The starting design is an antibody Fv set against a BolA family protein from Halobacteria.

Target: MDSAEVEAQIESEIPDATATVSLPRTPDENHEDSHFAAVIVSPAFENKSLVEQHELVYDALGDAMTTEIHALEMKTYTPDEYDQTASVE

Starting design: VH: QVQLVQSGAEVKKPGSSVKVSCKASGGSFSIYAMHWVRQAPGQGLEWMGEIFPKYGLTDYNQRFKGRVTITADESTSTAYMELSSLRSEDTAVYYCARALSPFYRGVLDIWGQGTLVTVSS VL: DIVMTQTPLSLSVTPGQPASISCRSSQSLLNVFGDYSLHWYLQKPGQSPQLLIYEASNRASGVPDRFSGSGSGTDFTLKISRVEAEDVGVYYCMQQVNHVITFGQGTKLEIK

This is the structural model for those sequences.
Amino acid sequence: MDSAEVEAQIESEIPDATATVSLPRTPDENHEDSHFAAVIVSPAFENKSLVEQHELVYDALGDAMTTEIHALEMKTYTPDEYDQTASVE
Amino acid sequence: QVQLVQSGAEVKKPGSSVKVSCKASGGSFSIYAMHWVRQAPGQGLEWMGEIFPKYGLTDYNQRFKGRVTITADESTSTAYMELSSLRSEDTAVYYCARALSPFYRGVLDIWGQGTLVTVSS
Amino acid sequence: DIVMTQTPLSLSVTPGQPASISCRSSQSLLNVFGDYSLHWYLQKPGQSPQLLIYEASNRASGVPDRFSGSGSGTDFTLKISRVEAEDVGVYYCMQQVNHVITFGQGTKLEIK
Repeated sequence: MDSAEVEAQIESEIPDATATVSLPRTPDENHEDSHFAAVIVSPAFENKSLVEQHELVYDALGDAMTTEIHALEMKTYTPDEYDQTASVE
Repeated sequence: QVQLVQSGAEVKKPGSSVKVSCKASGGSFSIYAMHWVRQAPGQGLEWMGEIFPKYGLTDYNQRFKGRVTITADESTSTAYMELSSLRSEDTAVYYCARALSPFYRGVLDIWGQGTLVTVSS
Repeated sequence: DIVMTQTPLSLSVTPGQPASISCRSSQSLLNVFGDYSLHWYLQKPGQSPQLLIYEASNRASGVPDRFSGSGSGTDFTLKISRVEAEDVGVYYCMQQVNHVITFGQGTKLEIK
């Protein structure tokens, strides 16, 4: 699975989601490939705790979380939260 | 509110194995990374590895990769660290530590009380 | 592995005076989210380590505001504005970029 395929699966399973997925490091012989970092924006995260938001992403990725994805670091935002990061940063 | 309670001290012979348990109570287990860190007498902290319990995904410090096995049991909210082929330099206090949040997976927030493992002939 | 170097290794402070501990990494600790994966821990005598500061500058829950963290890139600092007797122990910086965790060698803080 590459970053675009991970993005597509998240976006297909989570309502109105935008996912930006990257590789935090280059795979090598001492590290499993398929370590991903994601920024995910969706109104589906509104009124949910951080734990609940992350569970939605894990559910969206399903079996890929072990067969294709060996590590996932992520930030989850509502659209309003994400707009504020663009204004403040 | 969240507590990590580790198994008791052990005395082991060189060449044997030890398995230390770490039971979480008072909070979520499955999506918080659990880490193992050791500290030899009078020395600093040394990271051994981690597990993401929901999927059993592990990462190890490469100096331990051949000797350390980290596992988790979601039904009992317990993580385990097994160290094989023990040597005298493996004498240390072994800590488990839980991540601050699902996002801050490498930020070690809640620590167990430590388990002393003494390796002597 | 990323090498973490702390200075000083030992610090003796008069109560009420400030203290400062430096941590330098062999590589940048900037992660792909634009944050610094540099964290500070205190191990009081006879206790487990406890989290003080995460991502260079965020205080953990329950940590007094006399503790502050700063820095960027490879150079980071932990400051205590007014040292109290309960601050005695060993301070560790730690990095967690790229899933491999390494600690600094520790800085022992004592009361003079």

Numbering is sequential along each chain; binder residues carry VH or VL, and unprefixed residues are the target's. VH covers the helical surface around Val51 and Tyr58, with CDR-H3 reaching the strand from Leu72 to Lys75. VL lies across the sheet and the loop around Arg25. All structures and outcomes here come from computation, not from an assay.

## Round 1: VH Phe52→Thr

VH Phe52, in CDR-H2, rests against Tyr58. With threonine, the predicted call is weaker binding than the start, which remains the working design. The new residue cannot be placed reliably, so lost aromatic packing is only a plausible cause.

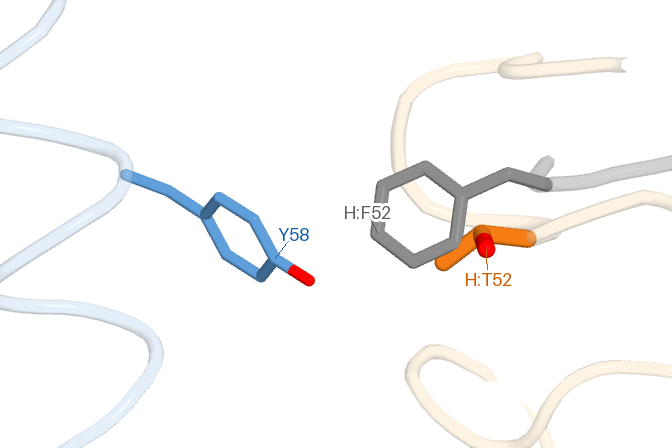
VH Phe52→Thr beside Tyr58, with the old side chain gray, the new one orange and target residues blue. Here and below, any dashes link polar atoms that lie close in one sampled model; the text follows the consensus of the predictions, so the two can differ.

## Round 2: VL Asn98→Glu

VL Asn98, in CDR-L3, leans on Arg25 and hydrogen-bonds to it through its own backbone. With glutamate in place, predicted binding rises, and the replacement is kept. Glutamate only grazes Arg25, while VL His99 shifts from Glu73 to His31. Attraction to the arginine or this rearrangement may be responsible.

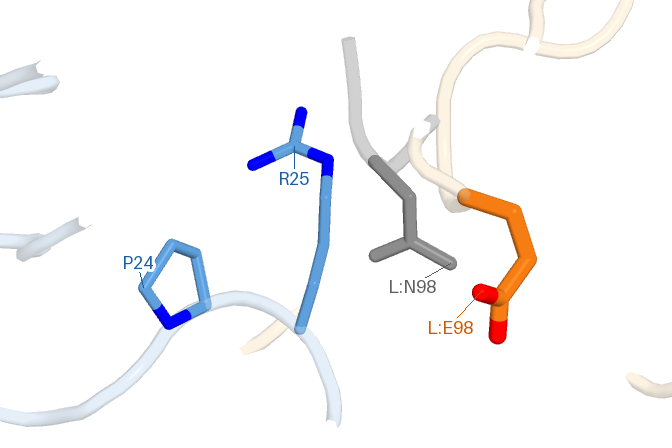
VL Asn98→Glu beside Pro24 and Arg25.

## Round 3: VL His99→Phe

VL His99 now touches Arg25 and His31 and hydrogen-bonds to the Thr26 backbone. Given phenylalanine, the model would expect improved binding, and this too is carried forward. The ring gives up the hydrogen bond but adds His35 to its neighbours, suggesting that packing matters more here.

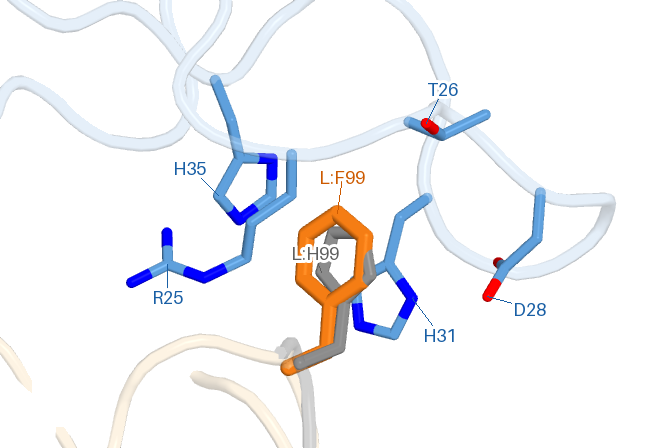
VL His99→Phe among Arg25, Thr26, His31 and His35.

## Round 4: VH Leu57→Gln

VH Leu57, in CDR-H2, lies against His70. The computed call for glutamine is essentially unchanged binding, so leucine stays. Glutamine keeps that contact and hydrogen-bonds to the backbones of Met65, Ile69 and His70, perhaps only repaying the cost of stripping water from its amide.

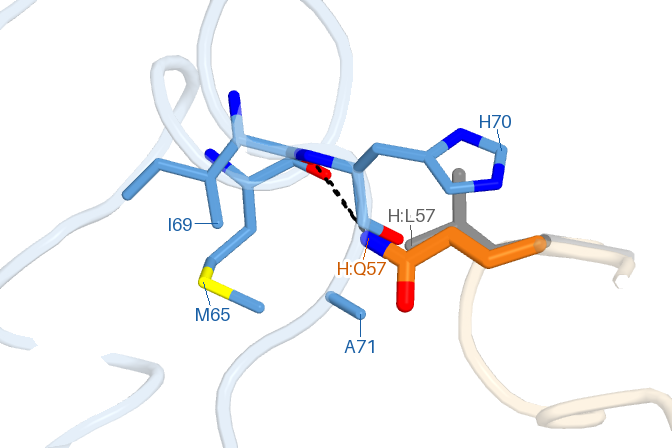
VH Leu57→Gln near Met65, Ile69 and His70.

## Round 5: VH Leu57→Ile

The same leucine on His70 becomes its isomer. With isoleucine in place, modelled binding falls. It still touches His70, so the contacts leave the loss unexplained; branching nearer the backbone may fit less comfortably.

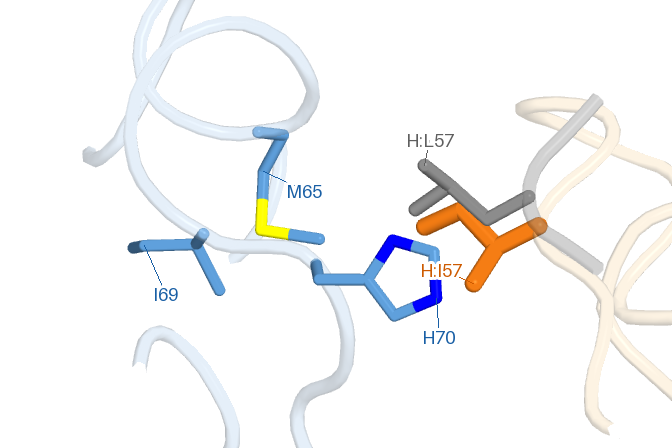
VH Leu57→Ile near Met65, Ile69 and His70.

## Round 6: VH Arg105→Phe

VH Arg105, in CDR-H3, hydrogen-bonds to the Leu72 backbone. Given phenylalanine, expected binding is greatly diminished. The ring merely brushes Tyr58 and His70, while VH Ile31 and VH Lys54 lose Tyr58. The strand's backbone probably needs a donor, which phenylalanine lacks.

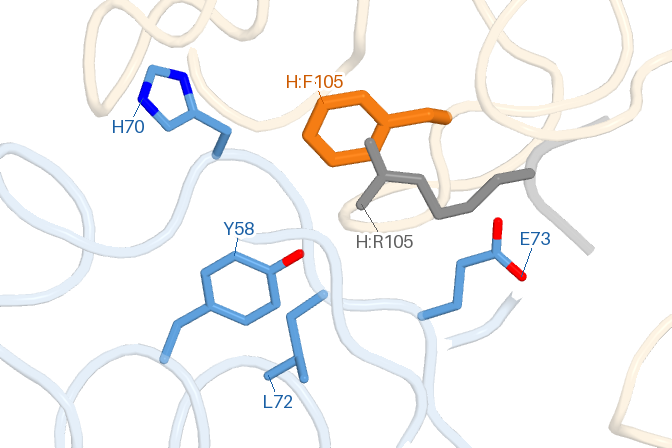
VH Arg105→Phe with Tyr58, His70, Leu72 and Glu73.

## Round 7: VH Tyr55→Leu

VH Tyr55, in CDR-H2, spans Tyr58, Met65 and Thr66. The prediction for leucine is binding weaker than the working design's. Leucine retains Met65 and Thr66 but misses Tyr58, and the salt bridge from VH Lys54 to Glu55 disappears. The ring's reach may steady this loop.

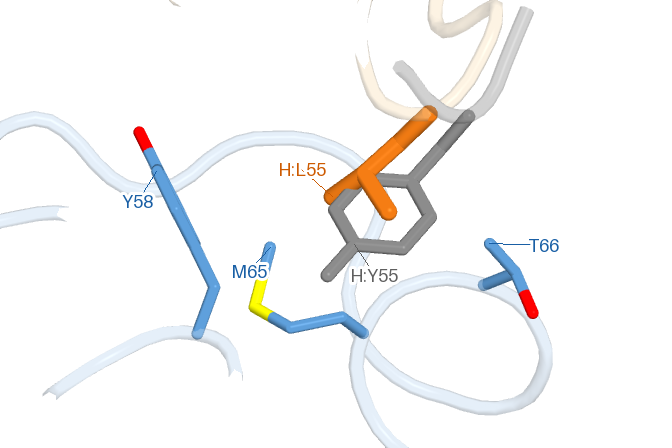
VH Tyr55→Leu against Tyr58, Met65 and Thr66.

## Round 8: VL Phe99→Gln

VL Phe99 sits among Arg25, His31 and His35. With glutamine in place, predicted binding falls sharply. Glutamine touches and hydrogen-bonds to both histidines but leaves Arg25. Polar bonds apparently cannot replace the ring's broad face.

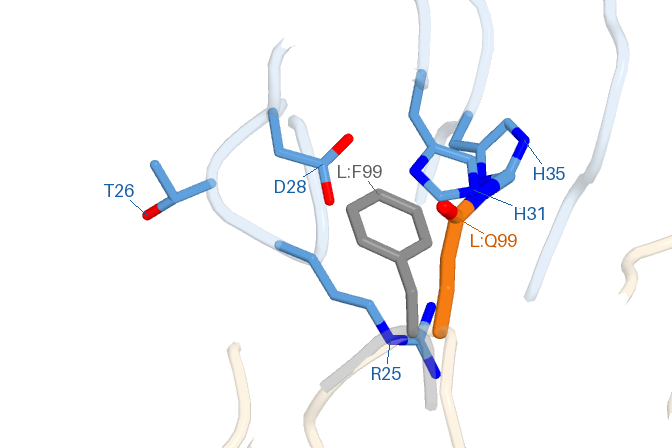
VL Phe99→Gln among Arg25, His31 and His35.

## Round 9: VH Pro102→Gln

VH Pro102, in CDR-H3, presses on His54. Given glutamine, the model would expect diminished binding. Glutamine meets Leu50 instead, and VH Lys54 loses Glu55 and Tyr58. Proline's rigidity may help seat VH on the helix.

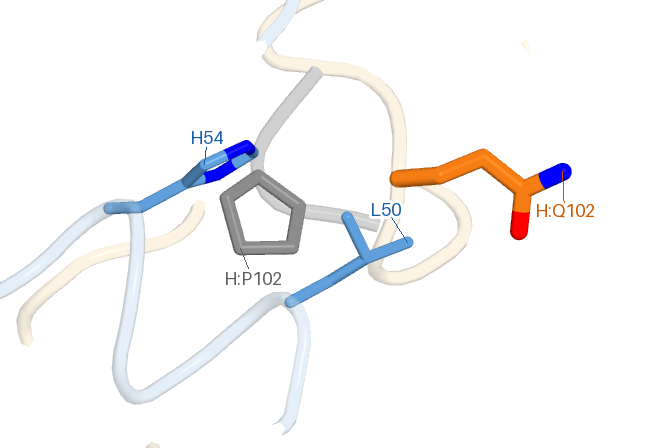
VH Pro102→Gln near Leu50 and His54, with the old binder overlaid on the new pose.

## Round 10: VH Phe52→Tyr

This replacement adds a hydroxyl to the ring resting on Tyr58. The computed call is much weaker binding. Tyrosine finds no stable target contact, and VH Lys54 also leaves Tyr58. There may be neither room nor a partner for the hydroxyl.

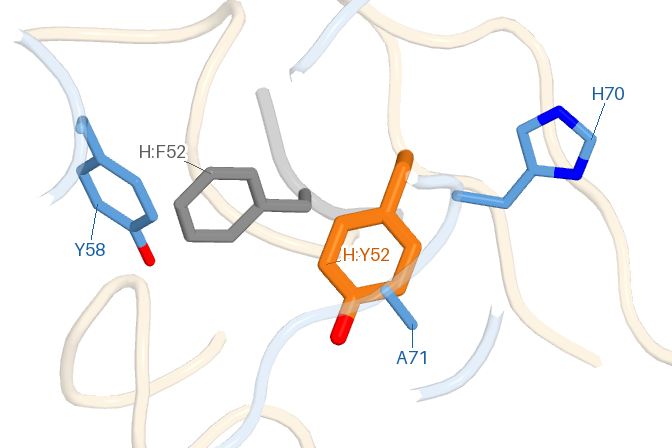
VH Phe52→Tyr with Tyr58, His70 and Ala71.

## Round 11: VL Phe99→Asp

An acid replaces the ring lying among Arg25, His31 and His35. With aspartate in place, modelled binding drops steeply, despite a salt bridge to Arg25 and a hydrogen bond to His35. VH Asp59 also loses its bond to His31. As with glutamine, lost aromatic packing seems to outweigh the polar gains.

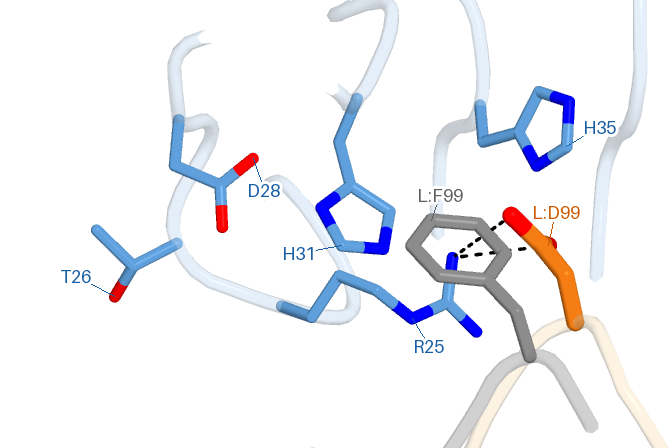
VL Phe99→Asp among Arg25, His31 and His35.

## Round 12: VL Val32→Met

VL Val32, in CDR-L1, contacts Pro24. Given methionine, binding is expected to diminish. The longer chain reaches Ser22 and Ala37 instead, and the VL Val97 backbone loses its hydrogen bond to Arg25. The extra bulk may unsettle the target's loop.

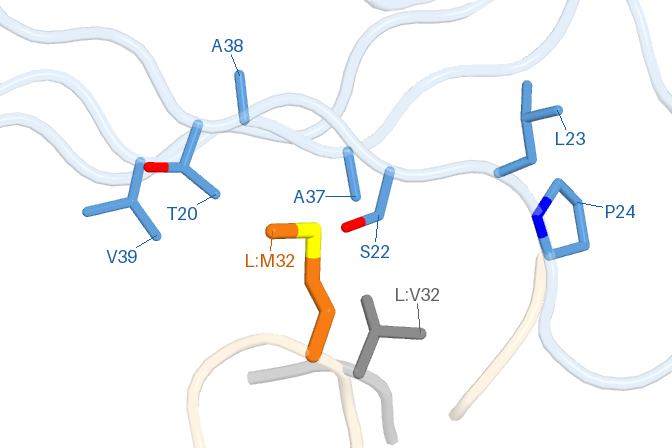
VL Val32→Met near Ser22, Pro24 and Ala37.

## Round 13: VH Tyr55→Asp

The tyrosine across Tyr58, Met65 and Thr66 becomes a short acid. The predicted call is weakened binding. Aspartate reaches only Thr66, and VH Lys54 again loses Glu55, supporting the idea that the ring braces CDR-H2.

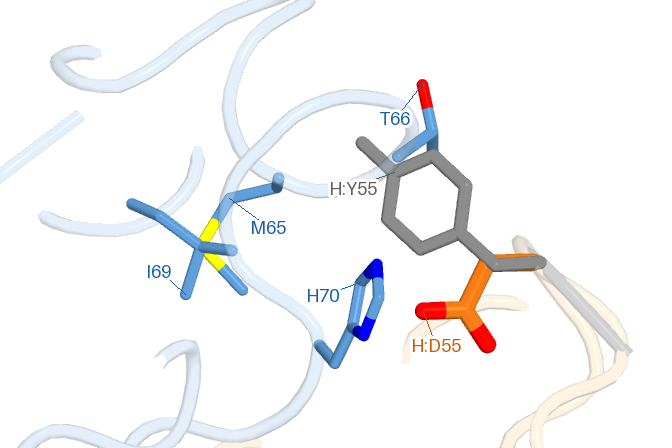
VH Tyr55→Asp near Met65 and Thr66, with the old binder overlaid on the new pose.

## Round 14: VH Phe52→Asn

A small amide replaces the phenyl ring on Tyr58. With asparagine in place, computed binding falls. It scarcely reaches Tyr58, and VH Lys54 loses both Glu55 and Tyr58. Taken with threonine and tyrosine, this suggests a close fit for an unsubstituted ring.

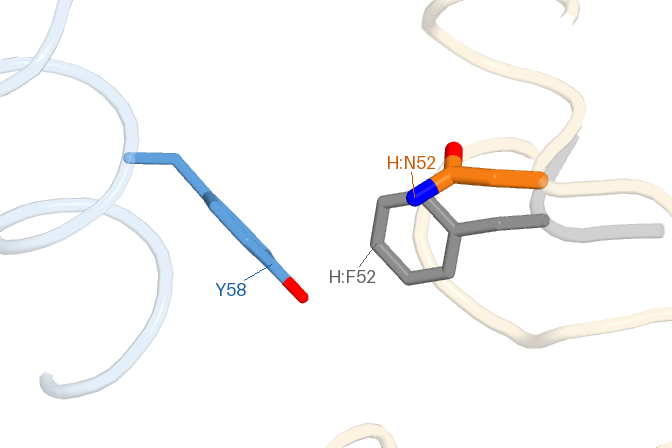
VH Phe52→Asn beside Tyr58.

## Round 15: VL Asp35→Ile

VL Asp35, in CDR-L1, forms a salt bridge with Lys75. Given isoleucine, expected binding is about the same, so aspartate stays. Isoleucine hardly meets Lys75, and contacts shuffle elsewhere, with VH Asp59 moving from His31 to His35. Either the bridge contributes little or those shifts offset its loss.

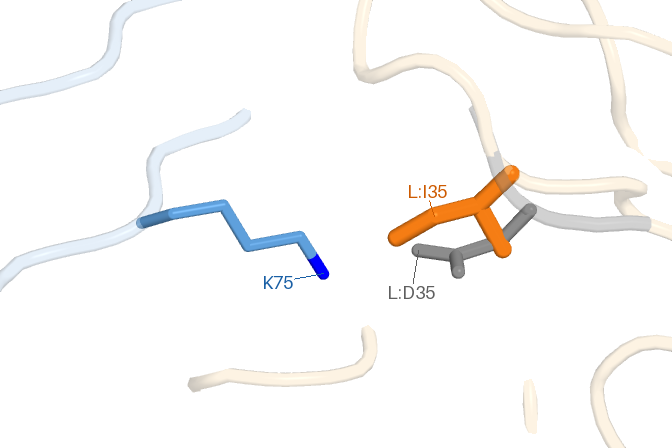
VL Asp35→Ile beside Lys75.

## Round 16: VH Thr58→Ser

VH Thr58, in CDR-H2, hydrogen-bonds to His70 through its own backbone. The prediction for serine is essentially unchanged binding, and threonine is retained. The bond persists, presumably because it does not depend on the missing methyl group.

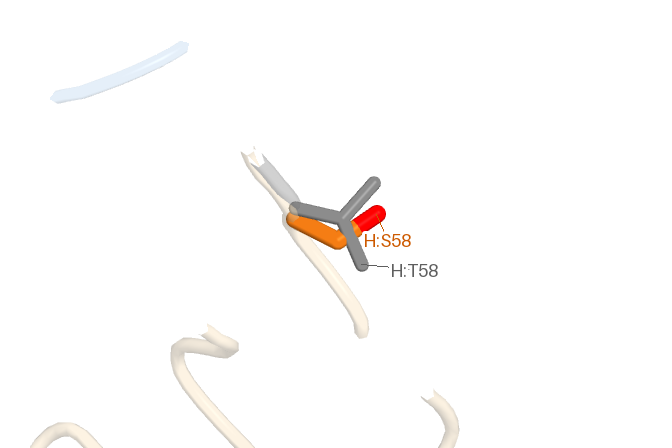
VH Thr58→Ser, with no target residue close enough to draw.

## Round 17: VH Phe103→Asp

VH Phe103, in CDR-H3, lies on Met74 and Lys75. With aspartate in place, predicted binding rises, and the replacement joins the working design. Aspartate touches Leu50 and Lys75, hydrogen-bonds to His54, and bonds to Lys75 through its own backbone. VH Arg105 gains contact with Glu73, while VL Asp35 loses its salt bridge. A small acid probably suits the space between histidine and lysine better than a ring.

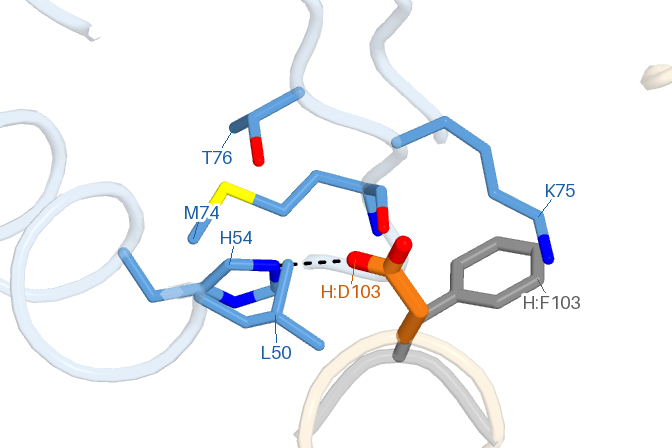
VH Phe103→Asp among Leu50, His54, Met74 and Lys75.

## What this target wants

The best design of the series carries VL Asn98→Glu, VL His99→Phe and VH Phe103→Asp. Its interface is confidently modelled, and its predicted binding is far better than the start's.

Final design: VH: QVQLVQSGAEVKKPGSSVKVSCKASGGSFSIYAMHWVRQAPGQGLEWMGEIFPKYGLTDYNQRFKGRVTITADESTSTAYMELSSLRSEDTAVYYCARALSPDYRGVLDIWGQGTLVTVSS VL: DIVMTQTPLSLSVTPGQPASISCRSSQSLLNVFGDYSLHWYLQKPGQSPQLLIYEASNRASGVPDRFSGSGSGTDFTLKISRVEAEDVGVYYCMQQVEFVITFGQGTKLEIK

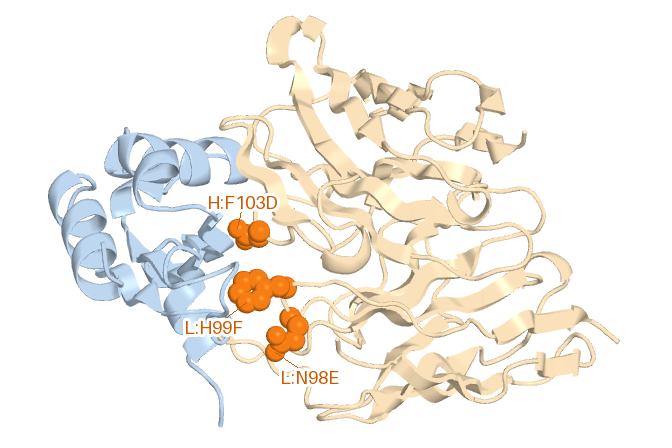
The whole final complex, target pale blue and binder pale orange, with side chains that differ from the start as orange spheres.

On the helical surface, the predictions favor rings: VH Phe52 on Tyr58, VH Tyr55 reaching from Tyr58 to Met65 and Thr66, and VH Pro102 on His54, with VH Lys54 paired to Glu55. Along the strand they favor polar groups, namely a small acid at VH 103 near His54 and Lys75, and the donor VH Arg105 at the Leu72 backbone. At the Arg25 loop they prefer compact VL Val32, aromatic VL Phe99 and acidic VL Glu98, whose backbone bonds to Arg25 in the final complex.

The predictions tolerate isoleucine at VL 35, serine at VH 58 and glutamine, though not isoleucine, at VH 57. They argue most strongly against adding a hydroxyl to VH Phe52, putting phenylalanine at VH 105, or trading VL Phe99 for an amide or acid, even one that makes new hydrogen bonds or a salt bridge.